Q: An arginine sits in a loop of the target, near a cluster of phenylalanines. The protein is a Cyclobacteriaceae 2-dehydro-3-deoxyphosphogluconate aldolase/(4S)-4-hydroxy-2-oxoglutarate aldolase, with this sequence: MNQKVLIDAMNKAGIIPVFNHKDVEATIKVMKVCHQAGLNVFEFTNRGDHSLSVFKELKKASAHWEDFYLGIGTIFFKEQAADFIEAGADFLVSPVWDLELAEYAKSQKITWIPGIGTVSEAFQAFKFGIPLIKVFPANVLGPEFVASVKSVIPDLLVMPTGGVHPEEGNLKTWFDAGVHCVGMGSQLFSKVLIQEKQFEKLGDNINQASGILNRFRNSSVK

The starting minibinder has 89 residues: GLSLAELEARAETLEEQAKELGGSLKDLVKELEKLKKVIKKIGDIVAKSAPQLTKKEFNKAKDAWFDAYDEVEDAAYEVYKKKIALKAQ

Predicted complex (target, then binder):
């Protein structure tokens, strides 16, 4: 996977869905409505014993989807990274910075997005040559922290995750701080709609969230 | 960055806000009361296992932490939506 192509796809999407579910069919439908809405970069997470087996099925189901990238989050150990790379992960995400993971991902030629909470961690990632970092938990650290990272290390791209809402005021606050894209989890995905298998309505919600970004990111006149 | 103690305190703050806002948030108050107990249990388990968690124990505690974190942030979003709705009235 070409890192630049992925990083550009993340900015184009603007929102990176973060999702975990044990039901393969439900997850494929969630991924499909995201893909149809133009959210072509999707982060499944390594949470629960089902995660690897479900992920393998998601890769099979989405293998022919145009310009769709399926990655895996919540990676802490090299052994976990290895399992998901073998399963076909397009990228890895961790909520932590870890040099062993950085070196392993580089050796495997796979994009790894580390989580950071301090400028020192951001600098370590930048110095290692990582182009994009996750700021997590973003609602605790705040958009002022993101702005601080961008001020000190302007070339480092930032993806805040945690407490990002599918609401215009919230999203505009993050993008005004200079983020590359945002990670968005459960606030994007109604549990009730998934339980009741109302995937068309779920898709309407996801299209609405994507539409918010299109409106204010494209409203700039130049 | 967010400790178990900070996560529990955030759940408590959200519970107080949900009680003050009332109405449709009544079920959320009950969910937050249960969630605080879950967060406390996670902390007790981690304290009992310290300092040498196996990778399996770590993954179990990590899963529990992320589940609790997601529920806290979902609650925060429900409170936020209620506040917006009340301002629009």
């Amino acid at each position: 996977m070409n890192q630049k192509v992925l990083i550009d796809a993340m900015n184009k999407a603007g929102i990176i869905p973060v999702f975990n579910h044990k039901d393969v069919e439900a997850t494929i439908k969630v991924m499909k409505v995201c893909h149809q809405a133009g959210l072509n970069v999707f982060e499944f997470t390594n949470r629960g014993d089902h995660s690897l087996s479900v992920f393998k099925e998601l890769k099979k189901a989405s293998a022919h989807w145009e310009d769709f990238y399926l990655g895996i989050g919540t990676i802490f150990f090299k052994e976990q990274a290895a399992d998901f790379i073998e399963a076909g992960a397009d990228f890895l995400v961790s909520p932590v910075w870890d040099l062993e993971l950085a070196e392993y991902a580089k050796s495997q030629k796979i994009t790894w997005i580390p989580g950071i909470g301090t400028v020192s961690e951001a600098f370590q990632a930048f110095k290692f040559g990582i182009p994009l970092i996750k700021v997590f938990p973003a609602n605790v650290l705040g958009p002022e922290f993101v702005a601080s990272v961008k001020s000190v290390i302007p070339d480092l791209l930032v993806m805040p995750t945690g407490g990002v809402h599918p609401e215009e005021g919230n999203l505009k606050t993050w993008f005004d701080a200079g983020v590359h894209c945002v990670g968005m989890g459960s606030q994007l995905f109604s549990k009730v709609l998934i339980q009741e298998k109302q995937f068309e309505k779920l898709g309407d919600n996801i299209n609405q969230a994507s539409g918010i970004l299109n409106r204010f990111r494209n409203s700039s006149v130049k | 960055g967010l400790s178990l103690a900070e996560l529990e305190a955030r759940a408590e703050t959200l519970e107080e806000q949900a009680k003050e806002l009332g109405g449709s948030l009544k079920d959320l108050v009950k969910e937050l009361e249960k969630l605080k107990k879950v967060i406390k249990k996670i902390g007790d388990i981690v304290a009992k296992s310290a300092p040498q968690l196996t990778k399996k124990e770590f993954n179990k505690a990590k899963d529990a932490w992320f589940d609790a974190y997601d529920e806290v942030e979902d609650a925060a979003y429900e409170v936020y939506k209620k506040k917006i709705a009340l301002k629009a009235q």

How do they meet?

A: Mainly through the binder's third helix, which runs from target Phe77, past that arginine, Arg47, to Glu167. Every structure and binding outcome here is a computed prediction, not a laboratory measurement. Each candidate makes changes to the template, the best binder so far, and is compared with it.

Q: What do p.Phe66Val and p.Asp67Ala do in helix 3?

A: Predicted binding is much weaker, and no reliable pose emerges. In the template, Phe66 rests against target Arg47, Thr74, Phe76, Pro95 and Phe136, while Asp67 forms a salt bridge with Arg47. Lost bulk, lost charge or both could be responsible.

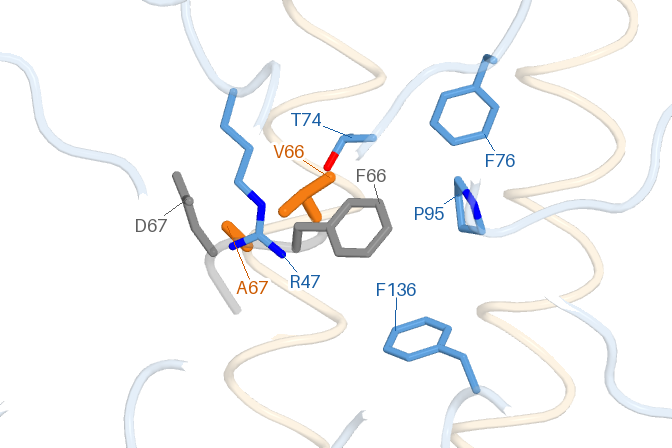
p.Phe66Val and p.Asp67Ala by target Arg47, Phe76 and Phe136, with old side chains gray, new ones orange and target residues blue. Only one of the repeated predictions is pictured each time, with dashes for its possible hydrogen bonds; the discussion ignores those that don't recur across predictions.

Q: And p.Asp70Tyr with p.Glu73Gln, further along?

A: The modelled interface deteriorates. Tyr70 lies against target Arg47 but cannot keep the aspartate's salt bridge. Gln73 preserves the hydrogen bonds to target Asn139 and Gln187, so the charge at 70 is the likelier loss.

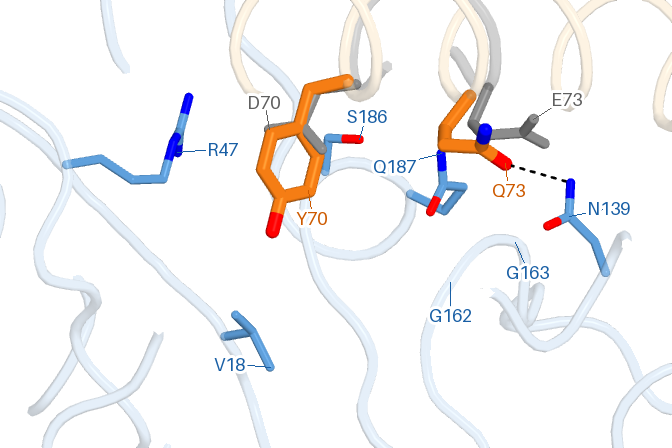
p.Asp70Tyr and p.Glu73Gln with target Arg47, Asn139 and Gln187.

Q: What about p.Lys83Met and p.Leu86Lys, near the end of helix 3?

A: Predicted binding is essentially unchanged. Neither position holds a steady contact with the target, before or after. The starting design remains the template.

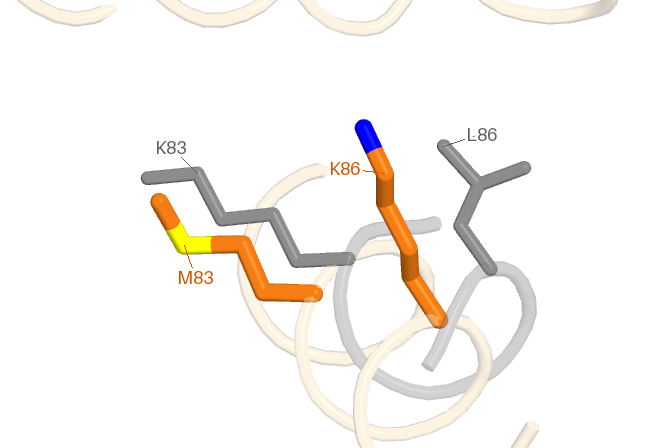
p.Lys83Met and p.Leu86Lys, with no target residue close enough to draw.

Q: How do p.Phe58Ile and p.Lys62Arg fare, early in that helix?

A: The candidate is predicted to bind worse. Phe58 touches target Phe76 and Phe77, whereas Ile58 reaches only Phe77. Arg62 keeps the lysine's contacts and adds a hydrogen bond to the backbone of target Thr74, which perhaps cannot offset the lost aromatic packing.

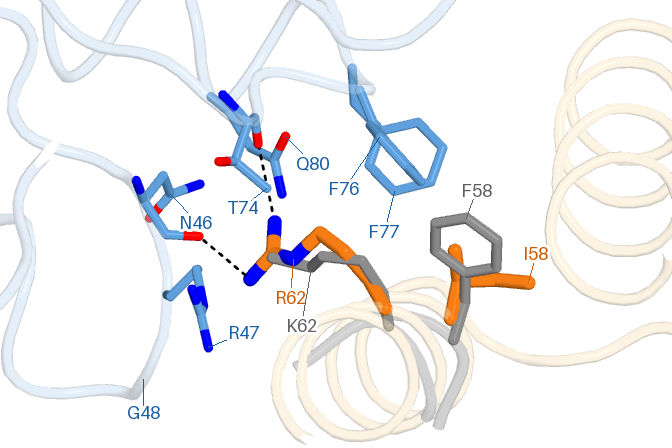
p.Phe58Ile and p.Lys62Arg with target Asn46, Thr74, Phe76 and Phe77.

Q: And p.Arg10Asp in helix 1, with p.Asp63Asn in helix 3?

A: The modelled interaction gets weaker. Position 10 only grazes the target either way. Asn63 still leans on target Arg47 but lacks the aspartate's hydrogen bond to the Gly48 backbone, and binder Asp67 loses its salt bridge. Negative charge here may help hold the arginine's loop.

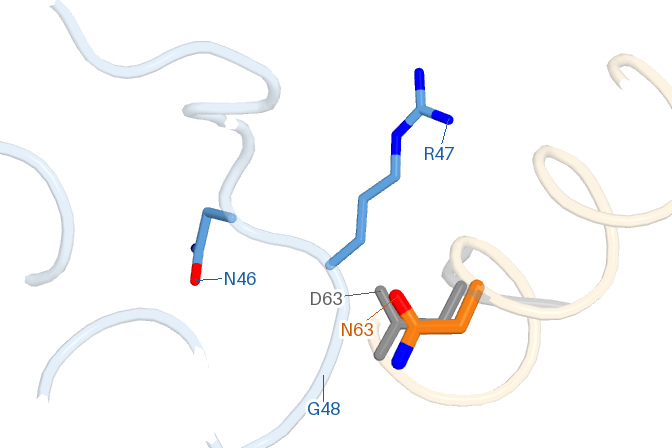
p.Asp63Asn beside target Asn46, Arg47 and Gly48.

Q: What comes of p.Ala61Lys with p.Lys83Met, both in helix 3?

A: The modelled interface improves, and this becomes the template. Neither residue steadily touches the target, so the effect seems indirect. Binder helix 2 now engages: Lys36 hydrogen bonds to the backbone of target Asn139 and meets Val140, while Lys40 meets Pro137. The binder's Leu2 leaves Val140, and its Phe66 leaves Phe76. Met83 appeared earlier without benefit, which hints at Lys61 without isolating it.

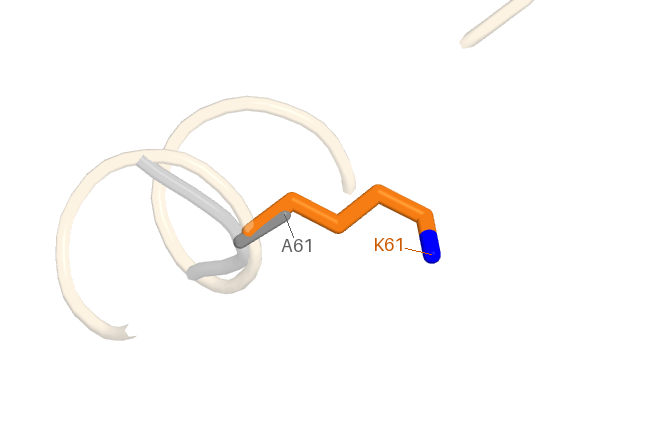
p.Ala61Lys, with no target residue near enough to show.

Q: What about p.Lys55Arg and p.Asp74Ser, in the same helix?

A: Together they are predicted to weaken binding sharply. Arg55 keeps the lysine's contact with target Phe77 and salt bridge to Glu79. Ser74 merely brushes target Ser186, where the aspartate bonded to Ser186 and Gln187 and paired with Lys191. The helix 2 contacts also vanish. The short, uncharged serine is the likelier cause.

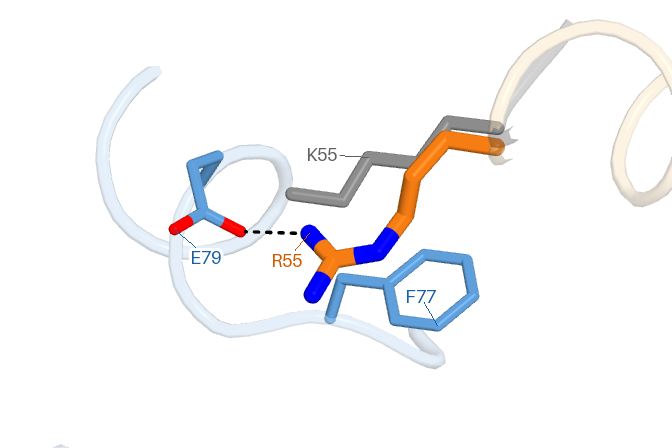
p.Lys55Arg beside target Phe77 and Glu79.

Q: And p.Phe58Leu with p.Tyr80Gln, toward opposite ends of helix 3?

A: This candidate is predicted to bind far worse, with no dependable placement. It gives up the ring against target Phe76 and Phe77, and also the tyrosine that covers and hydrogen bonds to target Glu167 and Asn170 beside His165. Both ends plausibly lose their grip.

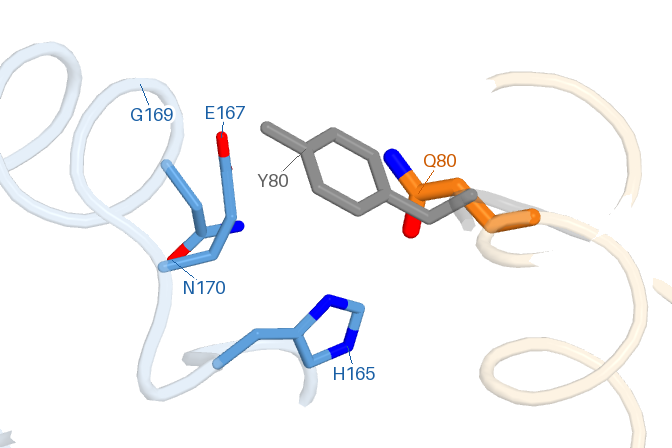
p.Tyr80Gln with target His165, Glu167 and Asn170.

Q: How does p.Asp63Asn do with p.Phe66Ala?

A: The modelled interaction gets much weaker, leaving the pose uncertain. Both original side chains touch target Arg47, and alanine cannot fill the phenylalanine's space among target Thr74, Pro95 and Phe136. This fits the earlier valine result, though neither candidate changes position 66 alone.

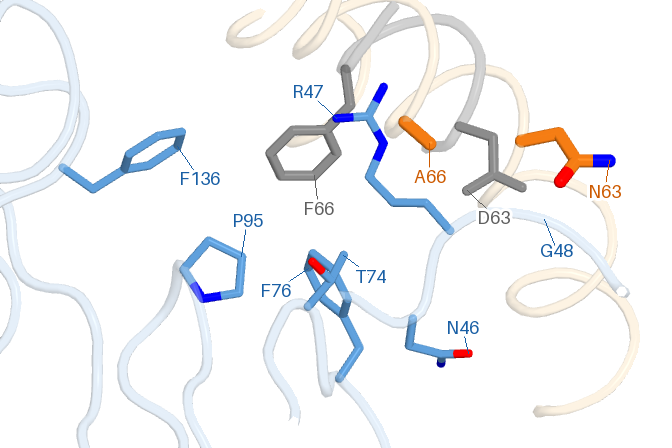
p.Asp63Asn and p.Phe66Ala, laid onto the earlier design's pose, with target Arg47, Gly48, Pro95 and Phe136.

Q: What follows from p.Tyr69Phe and p.Ala76Leu, also in helix 3?

A: Predicted binding is far weaker. Phe69 stays against target Phe136 and Pro137, but has no hydroxyl to bond with Asn139. Position 76 only skims the target with either side chain. Binder Lys36 and Lys40 lose their contacts too, so the disturbance may spread to helix 2.

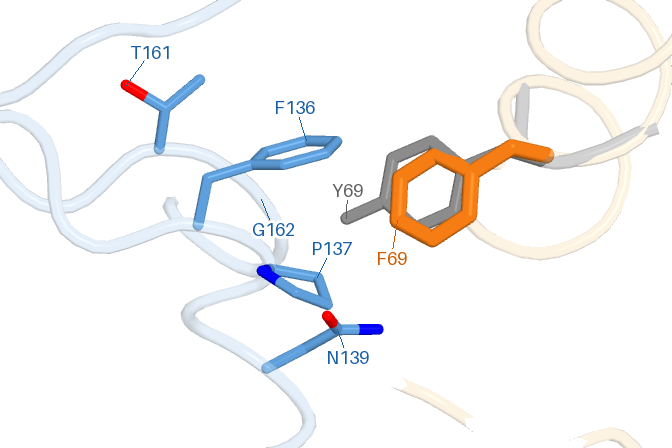
p.Tyr69Phe with target Phe136, Pro137 and Asn139.

Q: And p.Phe58Ser with p.Lys62Ile?

A: The modelled interface deteriorates severely, and no pose can be trusted. Serine offers little surface to target Phe76 and Phe77. Isoleucine cannot copy the lysine, whose chain lies along target Thr74 and Phe76 while its amino group bonds to the Asn46 backbone.

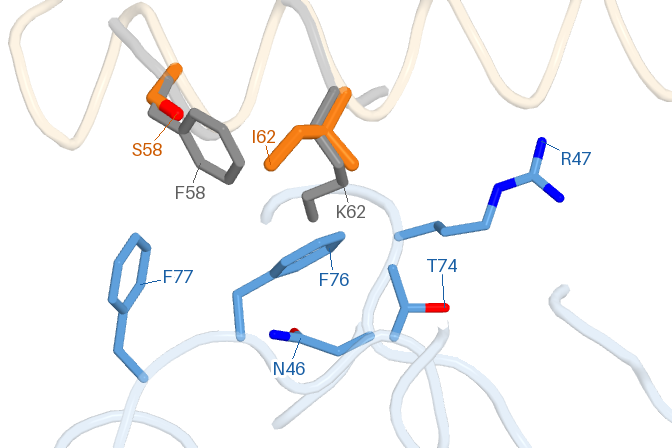
p.Phe58Ser and p.Lys62Ile with target Asn46, Thr74, Phe76 and Phe77.

Q: What about p.Lys55Tyr and p.Glu73Arg?

A: The pair is predicted to weaken binding greatly. Tyr55 trades the salt bridge with target Glu79 for a hydrogen bond. Arg73 bonds to target Ser186 but abandons the glutamate's bonds to Asn139, Gly163 and Gln187, and binder Lys36 and Lys40 disengage. A long, positive hydrogen bond donor probably fits poorly where an acceptor sat.

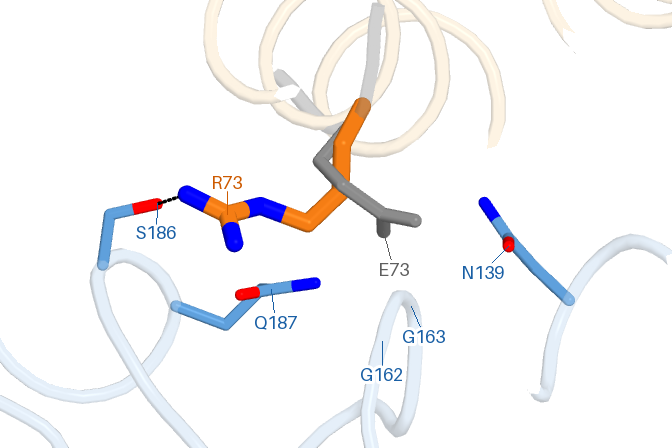
p.Glu73Arg with target Asn139, Gly163, Ser186 and Gln187.

Q: How do p.Gly43Leu and p.Ala47Val fare in helix 2?

A: Predicted binding is stronger, making this the template. Neither original residue has a steady target contact. Now binder Val47 rests on target Val96, and Leu43 lightly touches target Phe136 and Pro137. Larger nonpolar side chains suit this hydrophobic surface, and replacing glycine may also steady the helix.

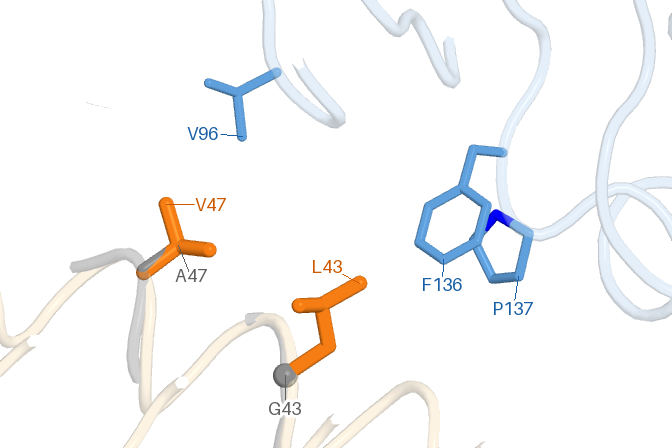
p.Gly43Leu and p.Ala47Val with target Val96, Phe136 and Pro137.

Q: And p.Phe58Tyr with p.Tyr69Phe?

A: The candidate is predicted to bind much worse. Both rings keep their packing partners, but position 69 again loses its bond to target Asn139, as does binder Lys36. The repeat casts suspicion on Phe69, although the new hydroxyl at 58 might also be unwelcome beside the target's phenylalanines.

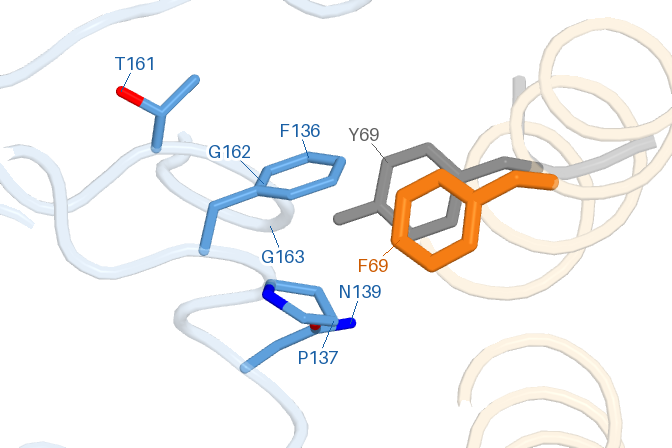
p.Tyr69Phe near target Phe136, Pro137, Asn139 and Gly162.

Q: What happens with p.Phe58Lys and p.Tyr77Leu in helix 3?

A: The modelled interaction gets far weaker, with no credible pose. Lysine brings a charge to the spot facing target Phe76 and Phe77. Leucine replaces the broad ring lying over target His165, Pro166 and Gln187. Either loss of aromatic surface could matter.

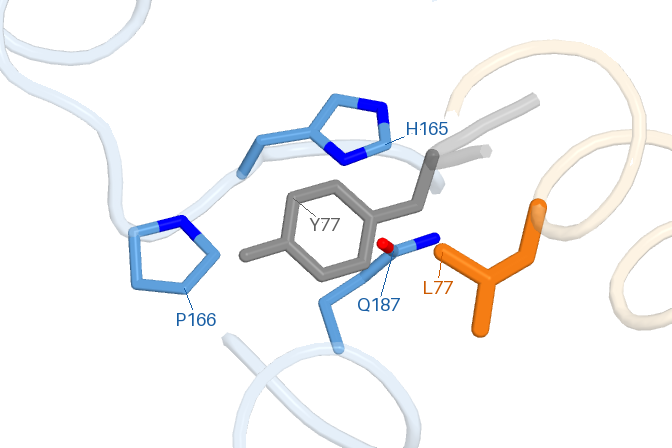
p.Tyr77Leu with target His165, Pro166 and Gln187.

Q: And p.Lys55Arg with p.Glu71Leu, in that helix?

A: This candidate is predicted to bind better and takes over as the template. In the preceding template, Lys55 touches only target Phe77; arginine also reaches Glu79, restoring the salt bridge. Position 71 has no steady target contact either way. The bridge may explain the gain, and the earlier decline with Arg55 now points more firmly to Ser74. Binder Tyr69 loses its bond to target Asn139 here, so that bond alone cannot explain the Phe69 results.

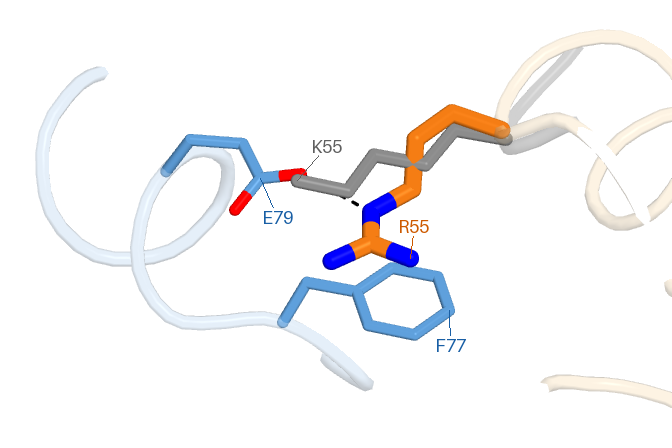
p.Lys55Arg with target Phe77 and Glu79.

Q: What do p.Lys62Asp and p.Trp65Ile do in helix 3?

A: Predicted binding is much weaker. Asp62 still touches target Phe76 but loses Thr74 and the bond to the Asn46 backbone, presumably because it is short and cannot donate a hydrogen bond. Ile65 loses the tryptophan's contact with target Phe136. Binder Lys36 and Glu73 also lose their bonds to target Asn139.

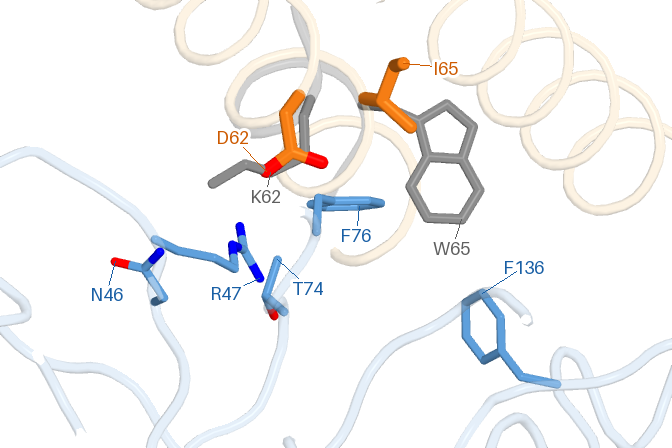
p.Lys62Asp and p.Trp65Ile with target Asn46, Thr74, Phe76 and Phe136.

Q: Which design comes out best?

A: The template carrying p.Gly43Leu, p.Ala47Val, p.Lys55Arg, p.Ala61Lys, p.Glu71Leu and p.Lys83Met. It is predicted to bind far better than the start, with a confidently modelled interface. Its sequence is: GLSLAELEARAETLEEQAKELGGSLKDLVKELEKLKKVIKKILDIVVKSAPQLTRKEFNKKKDAWFDAYDLVEDAAYEVYKKMIALKAQ

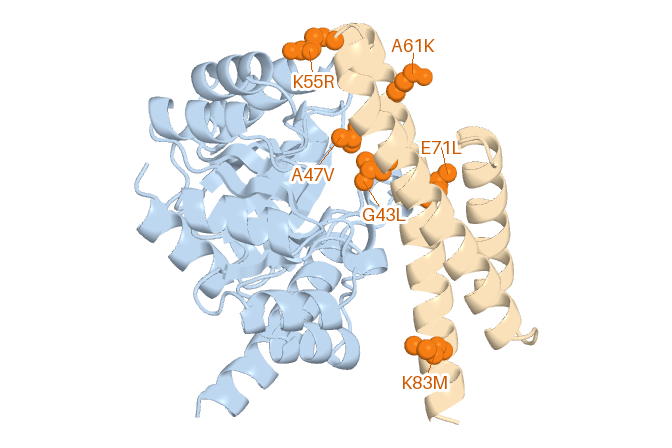
The final complex, with the target pale blue, the binder pale orange and side chains that differ from the start as orange spheres.

Q: What does this target want from a binder?

A: Changes come in pairs, so single positions are judged by inference. The predictions favor an aromatic face on helix 3: Phe58 against target Phe76 and Phe77, Trp65, Phe66 and Tyr69 around target Phe136, and Tyr77 and Tyr80 by target His165.

They favor aspartates at binder positions 63, 67 and 70 around target Arg47, with Glu73 and Asp74 accepting hydrogen bonds in the target's Asn139 and Ser186 region. Long, positive side chains suit 55, facing target Glu79, and 62, facing the Asn46 backbone. On helix 2, they favor nonpolar residues at 43 and 47, with Lys36 and Lys40 reaching the target's Pro137 to Val140 stretch.

The predictions argue against shrinking the aromatics, swapping phenylalanine and tyrosine at 58 and 69, removing the acidic contacts, or putting a short side chain at 62.